# Side-chain swaps in a minibinder against a flavin reductase

The target was a flavin reductase from the Rhizobium/Agrobacterium group.

Target sequence: MFQPINATLFRKIMRSPISSVAIVATGAVGNRAGCTVTAVCSLSDSPPSLLVCLNRQTTARAAIVEAGSFTVNYLAEGQEEDADCLAGRSGFQGDEKFGEERWRNGPHELPCLEDALAVVVCDVENIMEFGSHTIICATIREAVTKENARPLLYGQGQYRKTLV

Starting binder: QEFLDFGASPRNLSPEQREALERLVELYEERFGDRPAKDLREARARLFDVYLEYFDLDEDDVLFGWFPFGDSFNPDDFFELDADGRLRLRQ

Nothing was measured in a lab, so every structure and outcome here is a computed prediction.

## The third helix and the N-terminal loop

The first candidate had leucine in place of Glu59 and asparagine in place of Phe64, both in the binder's third helix. Glu59 had formed a salt bridge with target Arg89 while sitting near the like-charged Asp84, and Phe64 had rested on target Thr38 and Tyr154.

The pair was predicted to stabilize the complex and became the running best. Leu59 lay against target Tyr154 and Tyr159, and the Asn64 backbone hydrogen-bonded to target His133. Trading charge repulsion for contact with aromatic rings may have helped, though neither swap was tested alone.

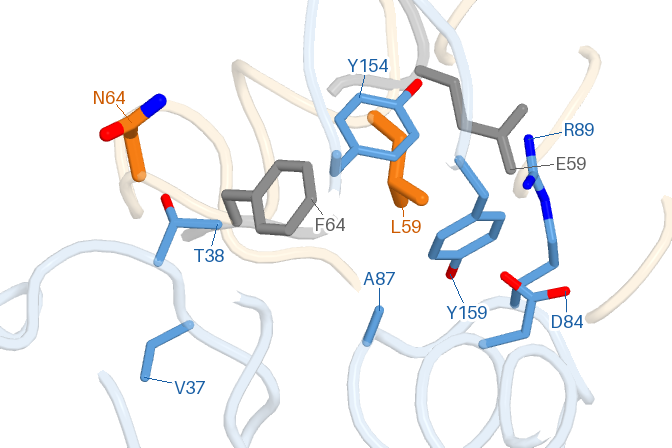
Leucine in place of Glu59 and asparagine in place of Phe64 near target Thr38, Asp84, Arg89, Tyr154 and Tyr159, with old side chains gray, new ones orange and target residues blue. In every panel, a dashed line is a polar contact in that particular model; the text counts only contacts that most of the models share.

Next came tryptophan in place of Phe3, a loop residue touching target Arg11, and methionine in place of Leu59, which lay on the two tyrosines. Expected affinity hardly moved, so neither was kept. Trp3 found no lasting contact, while Met59 touched target Arg89 and Tyr154, suggesting that position 59 could accept more than one hydrophobic shape.

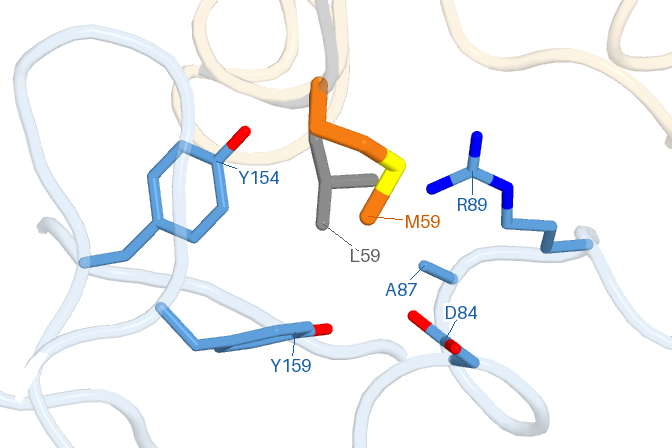
Methionine in place of Leu59, with target Arg89, Tyr154 and Tyr159.

Another candidate put isoleucine in place of Phe3, again beside target Arg11, and glutamate in place of Asp71, a loop residue against target Thr58 and Thr59. Predicted stability stayed level, and the running best stood. Ile3 only grazed Arg11. The longer Glu71 hydrogen-bonded to Thr59 and reached target Lys97 for a salt bridge, but binder Asp58 lost its bridge to target Arg15, perhaps offsetting the gain.

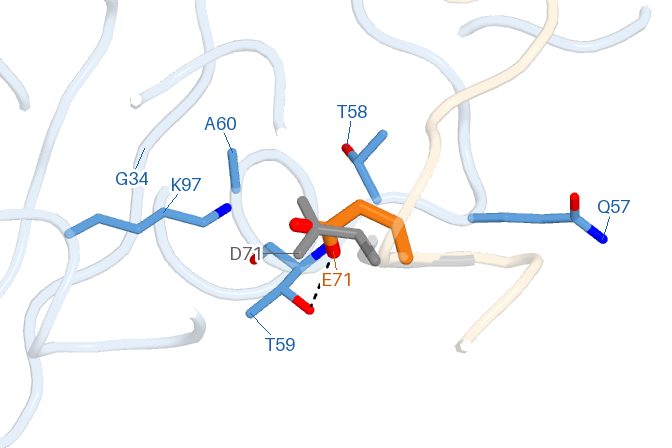
Glutamate in place of Asp71, with target Thr58, Thr59 and Lys97.

Glutamine in place of Asp60 changed a third-helix residue that lay against target Arg15 and Tyr154. This single swap was expected to enhance affinity and was carried forward.

Gln60 kept both neighbors and added a hydrogen bond to target Thr38, as did binder Asn64. Binder Asp58 gave up its Arg15 salt bridge and hydrogen-bonded to Tyr154, while the binder's Val62 and Leu63 lost some packing. The longer, neutral amide probably suited this spot because it could reach Thr38 and support the surrounding polar network.

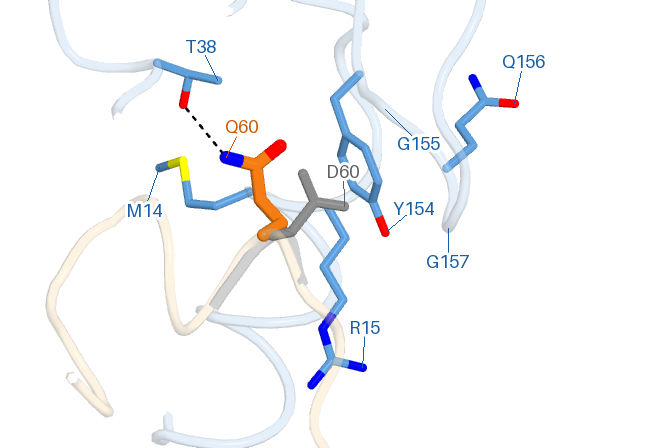
Glutamine in place of Asp60, with target Arg15, Thr38 and Tyr154.

## The second helix and the loops around the third

The next candidate combined arginine in place of Ala45 with asparagine in place of Gly65. Ala45, in the second helix, had touched target Ser90, and the backbone of Gly65, just past the third helix, had hydrogen-bonded to target Asn55.

Together they were predicted to destabilize the complex and were dropped. Arg45 still touched Ser90, and Asn65 added contacts with target Leu54 and Asn55, so the contacts did not explain the decline. Either site may need a small residue.

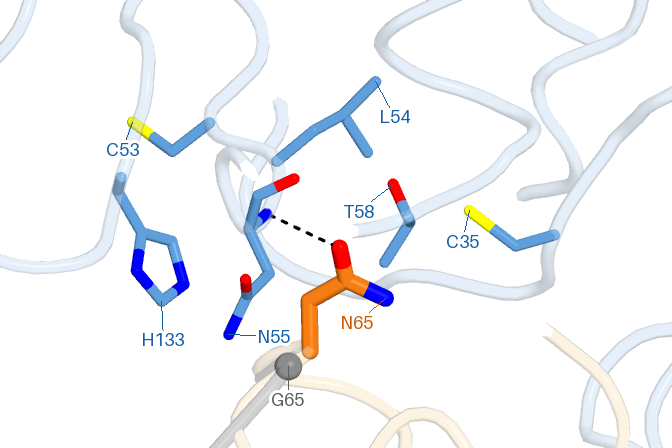
Asparagine in place of Gly65, with target Leu54 and Asn55.

Threonine in place of Ser72 altered a loop residue that only brushed target Gln57. No real change in affinity was expected, and serine stayed. Thr72 skimmed target Asn55, Gln57 and Thr58, apparently too loosely for its extra methyl group to matter.

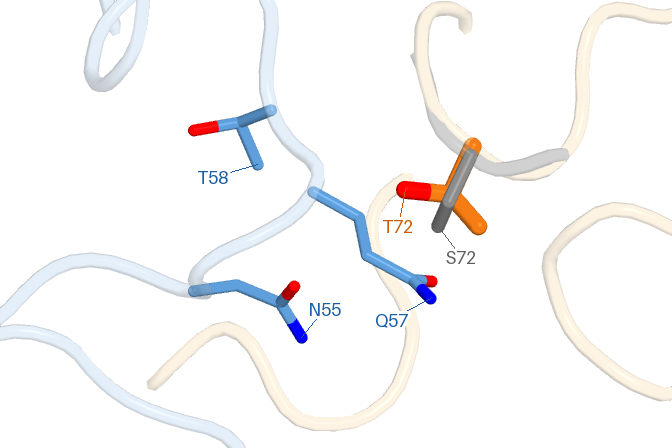
Threonine in place of Ser72, with target Asn55, Gln57 and Thr58.

Isoleucine in place of Trp66 came with threonine in place of Asn74. The tryptophan had covered Phe10, Arg11 and Met14 on a target helix, and Asn74 had hydrogen-bonded to target Gln93.

This candidate was expected to reduce affinity and was set aside. Ile66 no longer reached Met14, Thr74 made only faint contact with Gln93, and binder Gln60 lost its bond to target Thr38. Both new side chains were shorter, and either could have been responsible.

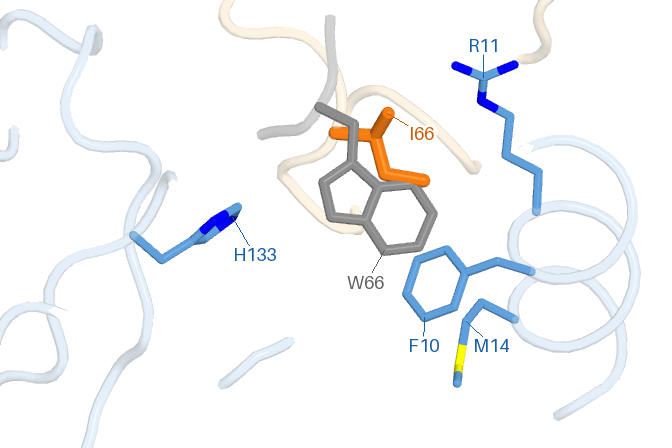
Isoleucine in place of Trp66, with target Phe10, Arg11 and Met14.

Then came tryptophan in place of Asp58 and lysine in place of Pro68. Asp58, just before the third helix, had touched target Arg15 and hydrogen-bonded to Tyr154, whereas Pro68 had lightly met target Asn55 and Thr58.

The swaps were predicted to destabilize the complex, so the running best remained. Trp58 lay against target Arg15 and Gly157, away from Tyr154, and Lys68 touched Thr58. Losing the tyrosine hydrogen bond was a plausible cost, although the lysine may have contributed.

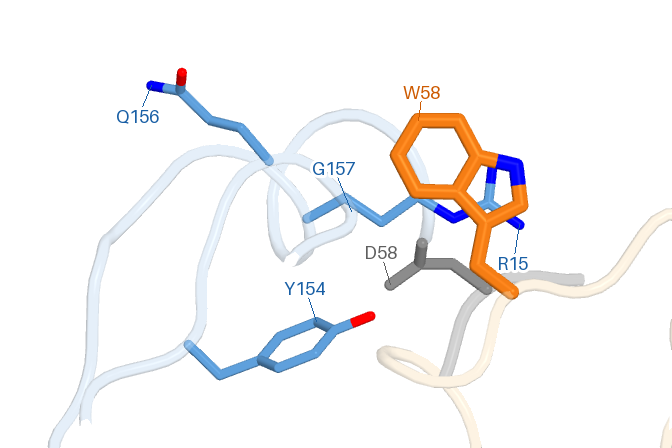
Tryptophan in place of Asp58, with target Arg15, Tyr154 and Gly157.

Tyrosine in place of Phe69 added a hydroxyl to a ring that hovered near target Ala87 and Gly88. The predicted effect on stability was negligible, and the swap was not retained. Tyr69 was just as loosely engaged, with no evident target partner for its hydroxyl.

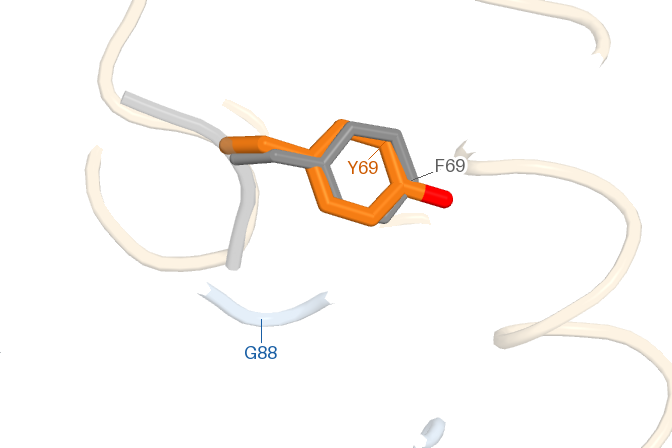
Tyrosine in place of Phe69, with target Gly88.

Histidine in place of Pro68 returned to the light contact with target Asn55 and Thr58. Expected affinity was about the same, and proline remained. His68 pressed against both residues and hydrogen-bonded to Asn55, so the contacts alone did not account for the flat result.

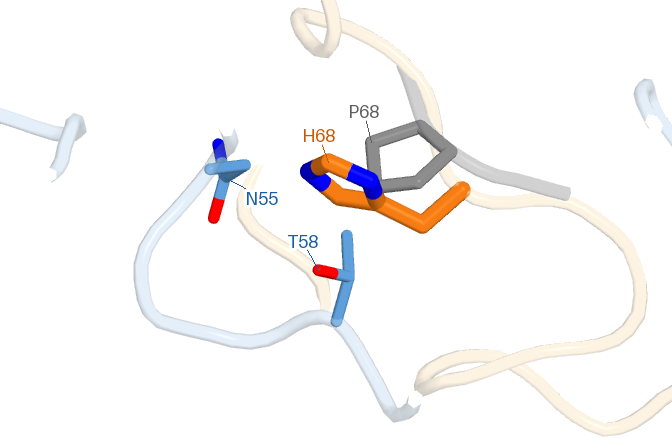
Histidine in place of Pro68, with target Asn55 and Thr58.

## Around target Arg11, Arg15 and Arg89

The following candidate had proline in place of Phe3, which by then had no persistent target contact, and tyrosine in place of Phe67, a loop residue leaning on target Arg11.

It was predicted to stabilize the complex and took over as the running best. Tyr67 hydrogen-bonded to Arg11, and Pro3 just brushed that arginine. The hydroxyl could have helped, or proline could have stiffened the N-terminal loop, but the pairing left the credit undecided.

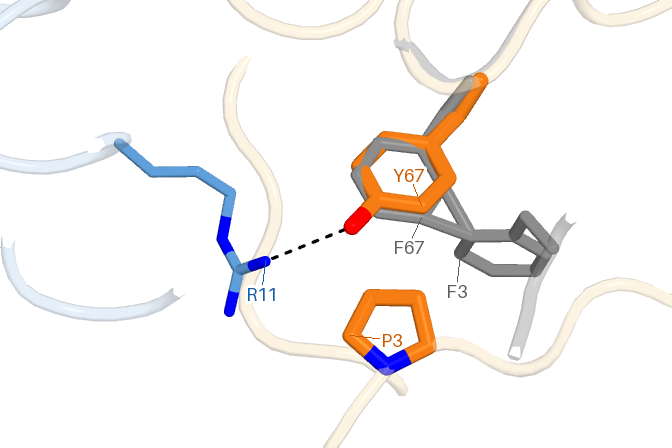
Tyrosine in place of Phe67 and proline in place of Phe3, with target Arg11.

Methionine in place of Asp49 and tyrosine in place of Asp58 exchanged two acids at once. Asp49, in the second helix, had formed a salt bridge with target Arg89, and Asp58 had sat against target Arg15 while hydrogen-bonding to Tyr154.

The pair was expected to reduce affinity sharply and was discarded. Met49 had no stable partner, and Tyr58 retained only Arg15. The bonds from binder Gln60 to target Thr38 and from binder Asn64 to target His133 also disappeared. Removing negative charge beside arginines probably hurt, though each swap's share was unknown.

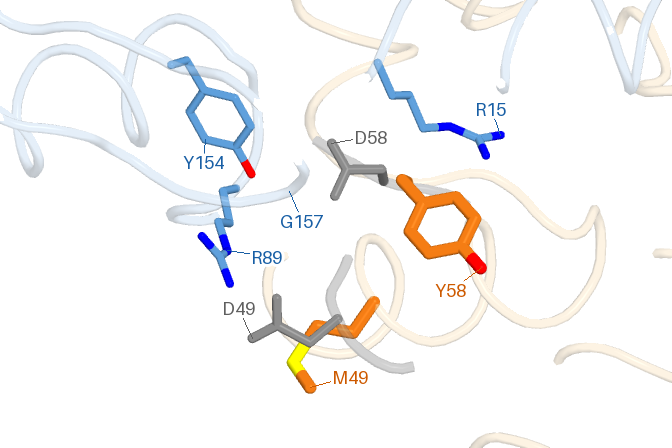
Tyrosine in place of Asp58 and methionine in place of Asp49, with target Arg15, Arg89 and Tyr154.

Glycine in place of Leu57, which had grazed target Arg11 and Arg15, was tried with phenylalanine in place of Tyr67, which had hydrogen-bonded to Arg11. Predicted stability was essentially unchanged, and the running best was kept. Gly57 remained marginal, and Phe67 leaned on Arg11 again. Unless glycine compensated, the tyrosine hydroxyl mattered little, which hinted that Pro3 had contributed to the earlier gain.

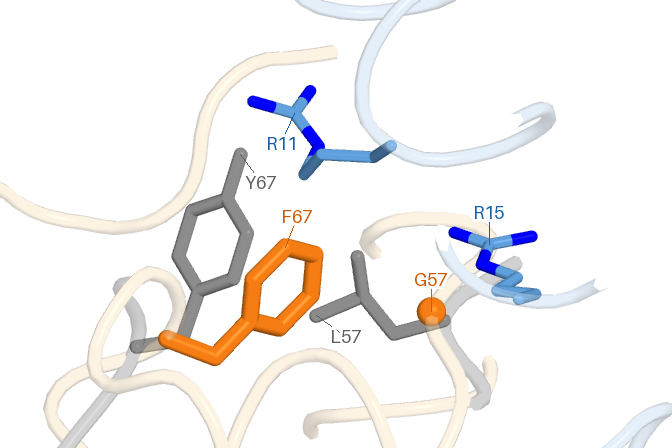
Phenylalanine in place of Tyr67 and glycine in place of Leu57, with target Arg11 and Arg15.

Asparagine in place of Asp61 neutralized a third-helix residue that touched target Arg11 and formed a salt bridge with Arg15. That swap alone was predicted to destabilize the complex, and aspartate stayed.

Asn61 hydrogen-bonded to Arg15 and to the Arg11 backbone, while binder Asn64 and Tyr67 lost their bonds to target Thr38 and Arg11, respectively. Since asparagine and aspartate are nearly the same shape, the missing charge was the likely cause.

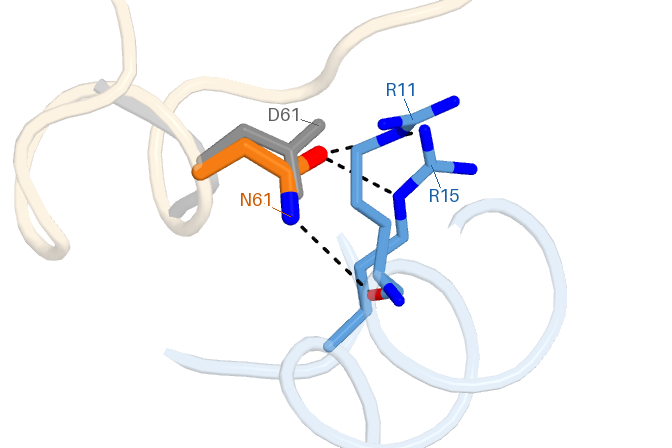
Asparagine in place of Asp61, with target Arg11 and Arg15.

Tryptophan in place of Asp61, the partner of target Arg15, was paired with threonine in place of Trp66, the ring over target Phe10, Arg11 and Met14. They were expected to reduce affinity and were not adopted.

Trp61 touched Arg11 but could form no salt bridge, and Thr66 left the helix patch, making only faint contact with target Asn55 and His133. This fitted the earlier results at both positions, though it did not separate their effects.

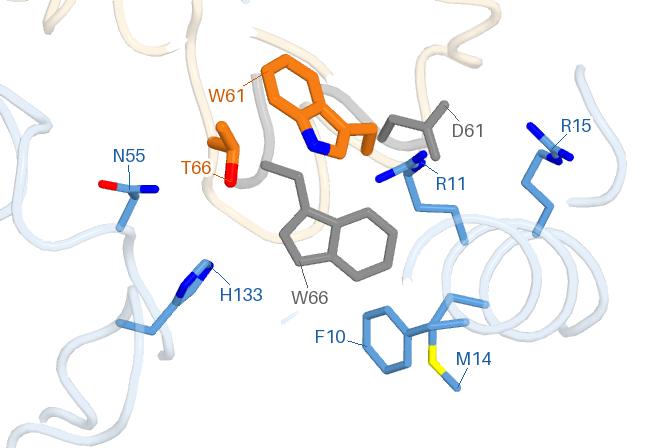
Threonine in place of Trp66 and tryptophan in place of Asp61, with target Phe10, Arg11, Met14 and Arg15.

## The interface as a whole

The best design overall carried Pro3, Leu59, Gln60, Asn64 and Tyr67. It was predicted to form a far more stable complex than the starting binder, and its interface was modelled with confidence.

Final binder: QEPLDFGASPRNLSPEQREALERLVELYEERFGDRPAKDLREARARLFDVYLEYFDLDLQDVLNGWYPFGDSFNPDDFFELDADGRLRLRQ

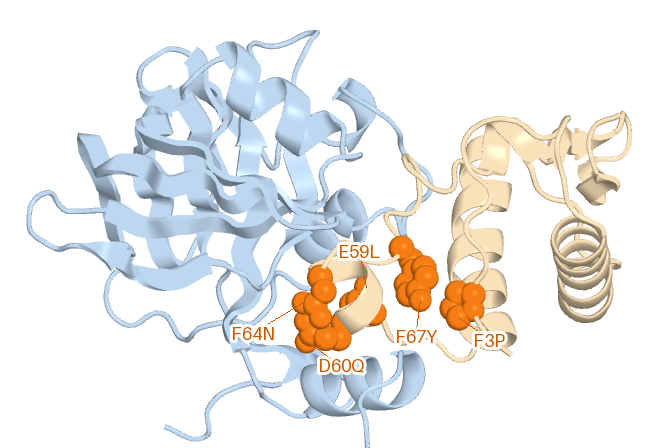
The whole final complex, with the target pale blue, the binder pale orange and the side chains that differ from the start as orange spheres.

The predictions favored a binder that met the target's arginines with well-placed acids and its aromatic patches with hydrophobic side chains. The cleanest evidence supported a negative charge at binder position 61, facing target Arg15, and glutamine over aspartate at 60, reaching target Thr38. Paired swaps pointed less firmly to Asp49 beside target Arg89, Asp58 bonded to target Tyr154, leucine or methionine at 59 against that tyrosine, and a large ring at 66 over target Phe10, Arg11 and Met14.

Binder Asn64 and Gly65 supplied backbone bonds to target His133 and Asn55, and either aromatic residue served at 67. Binder Arg41, Arg44 and Phe48 lay along the target loop from Gly88 to Gln93 but were never varied. Modest changes at 68, 69, 71 and 72 brought no predicted benefit, even when they added contacts. The swaps to avoid, as far as the predictions went, were those that neutralized Asp49 or Asp61, put a bulky ring at 58, shrank Trp66, or enlarged Ala45 and Gly65 together.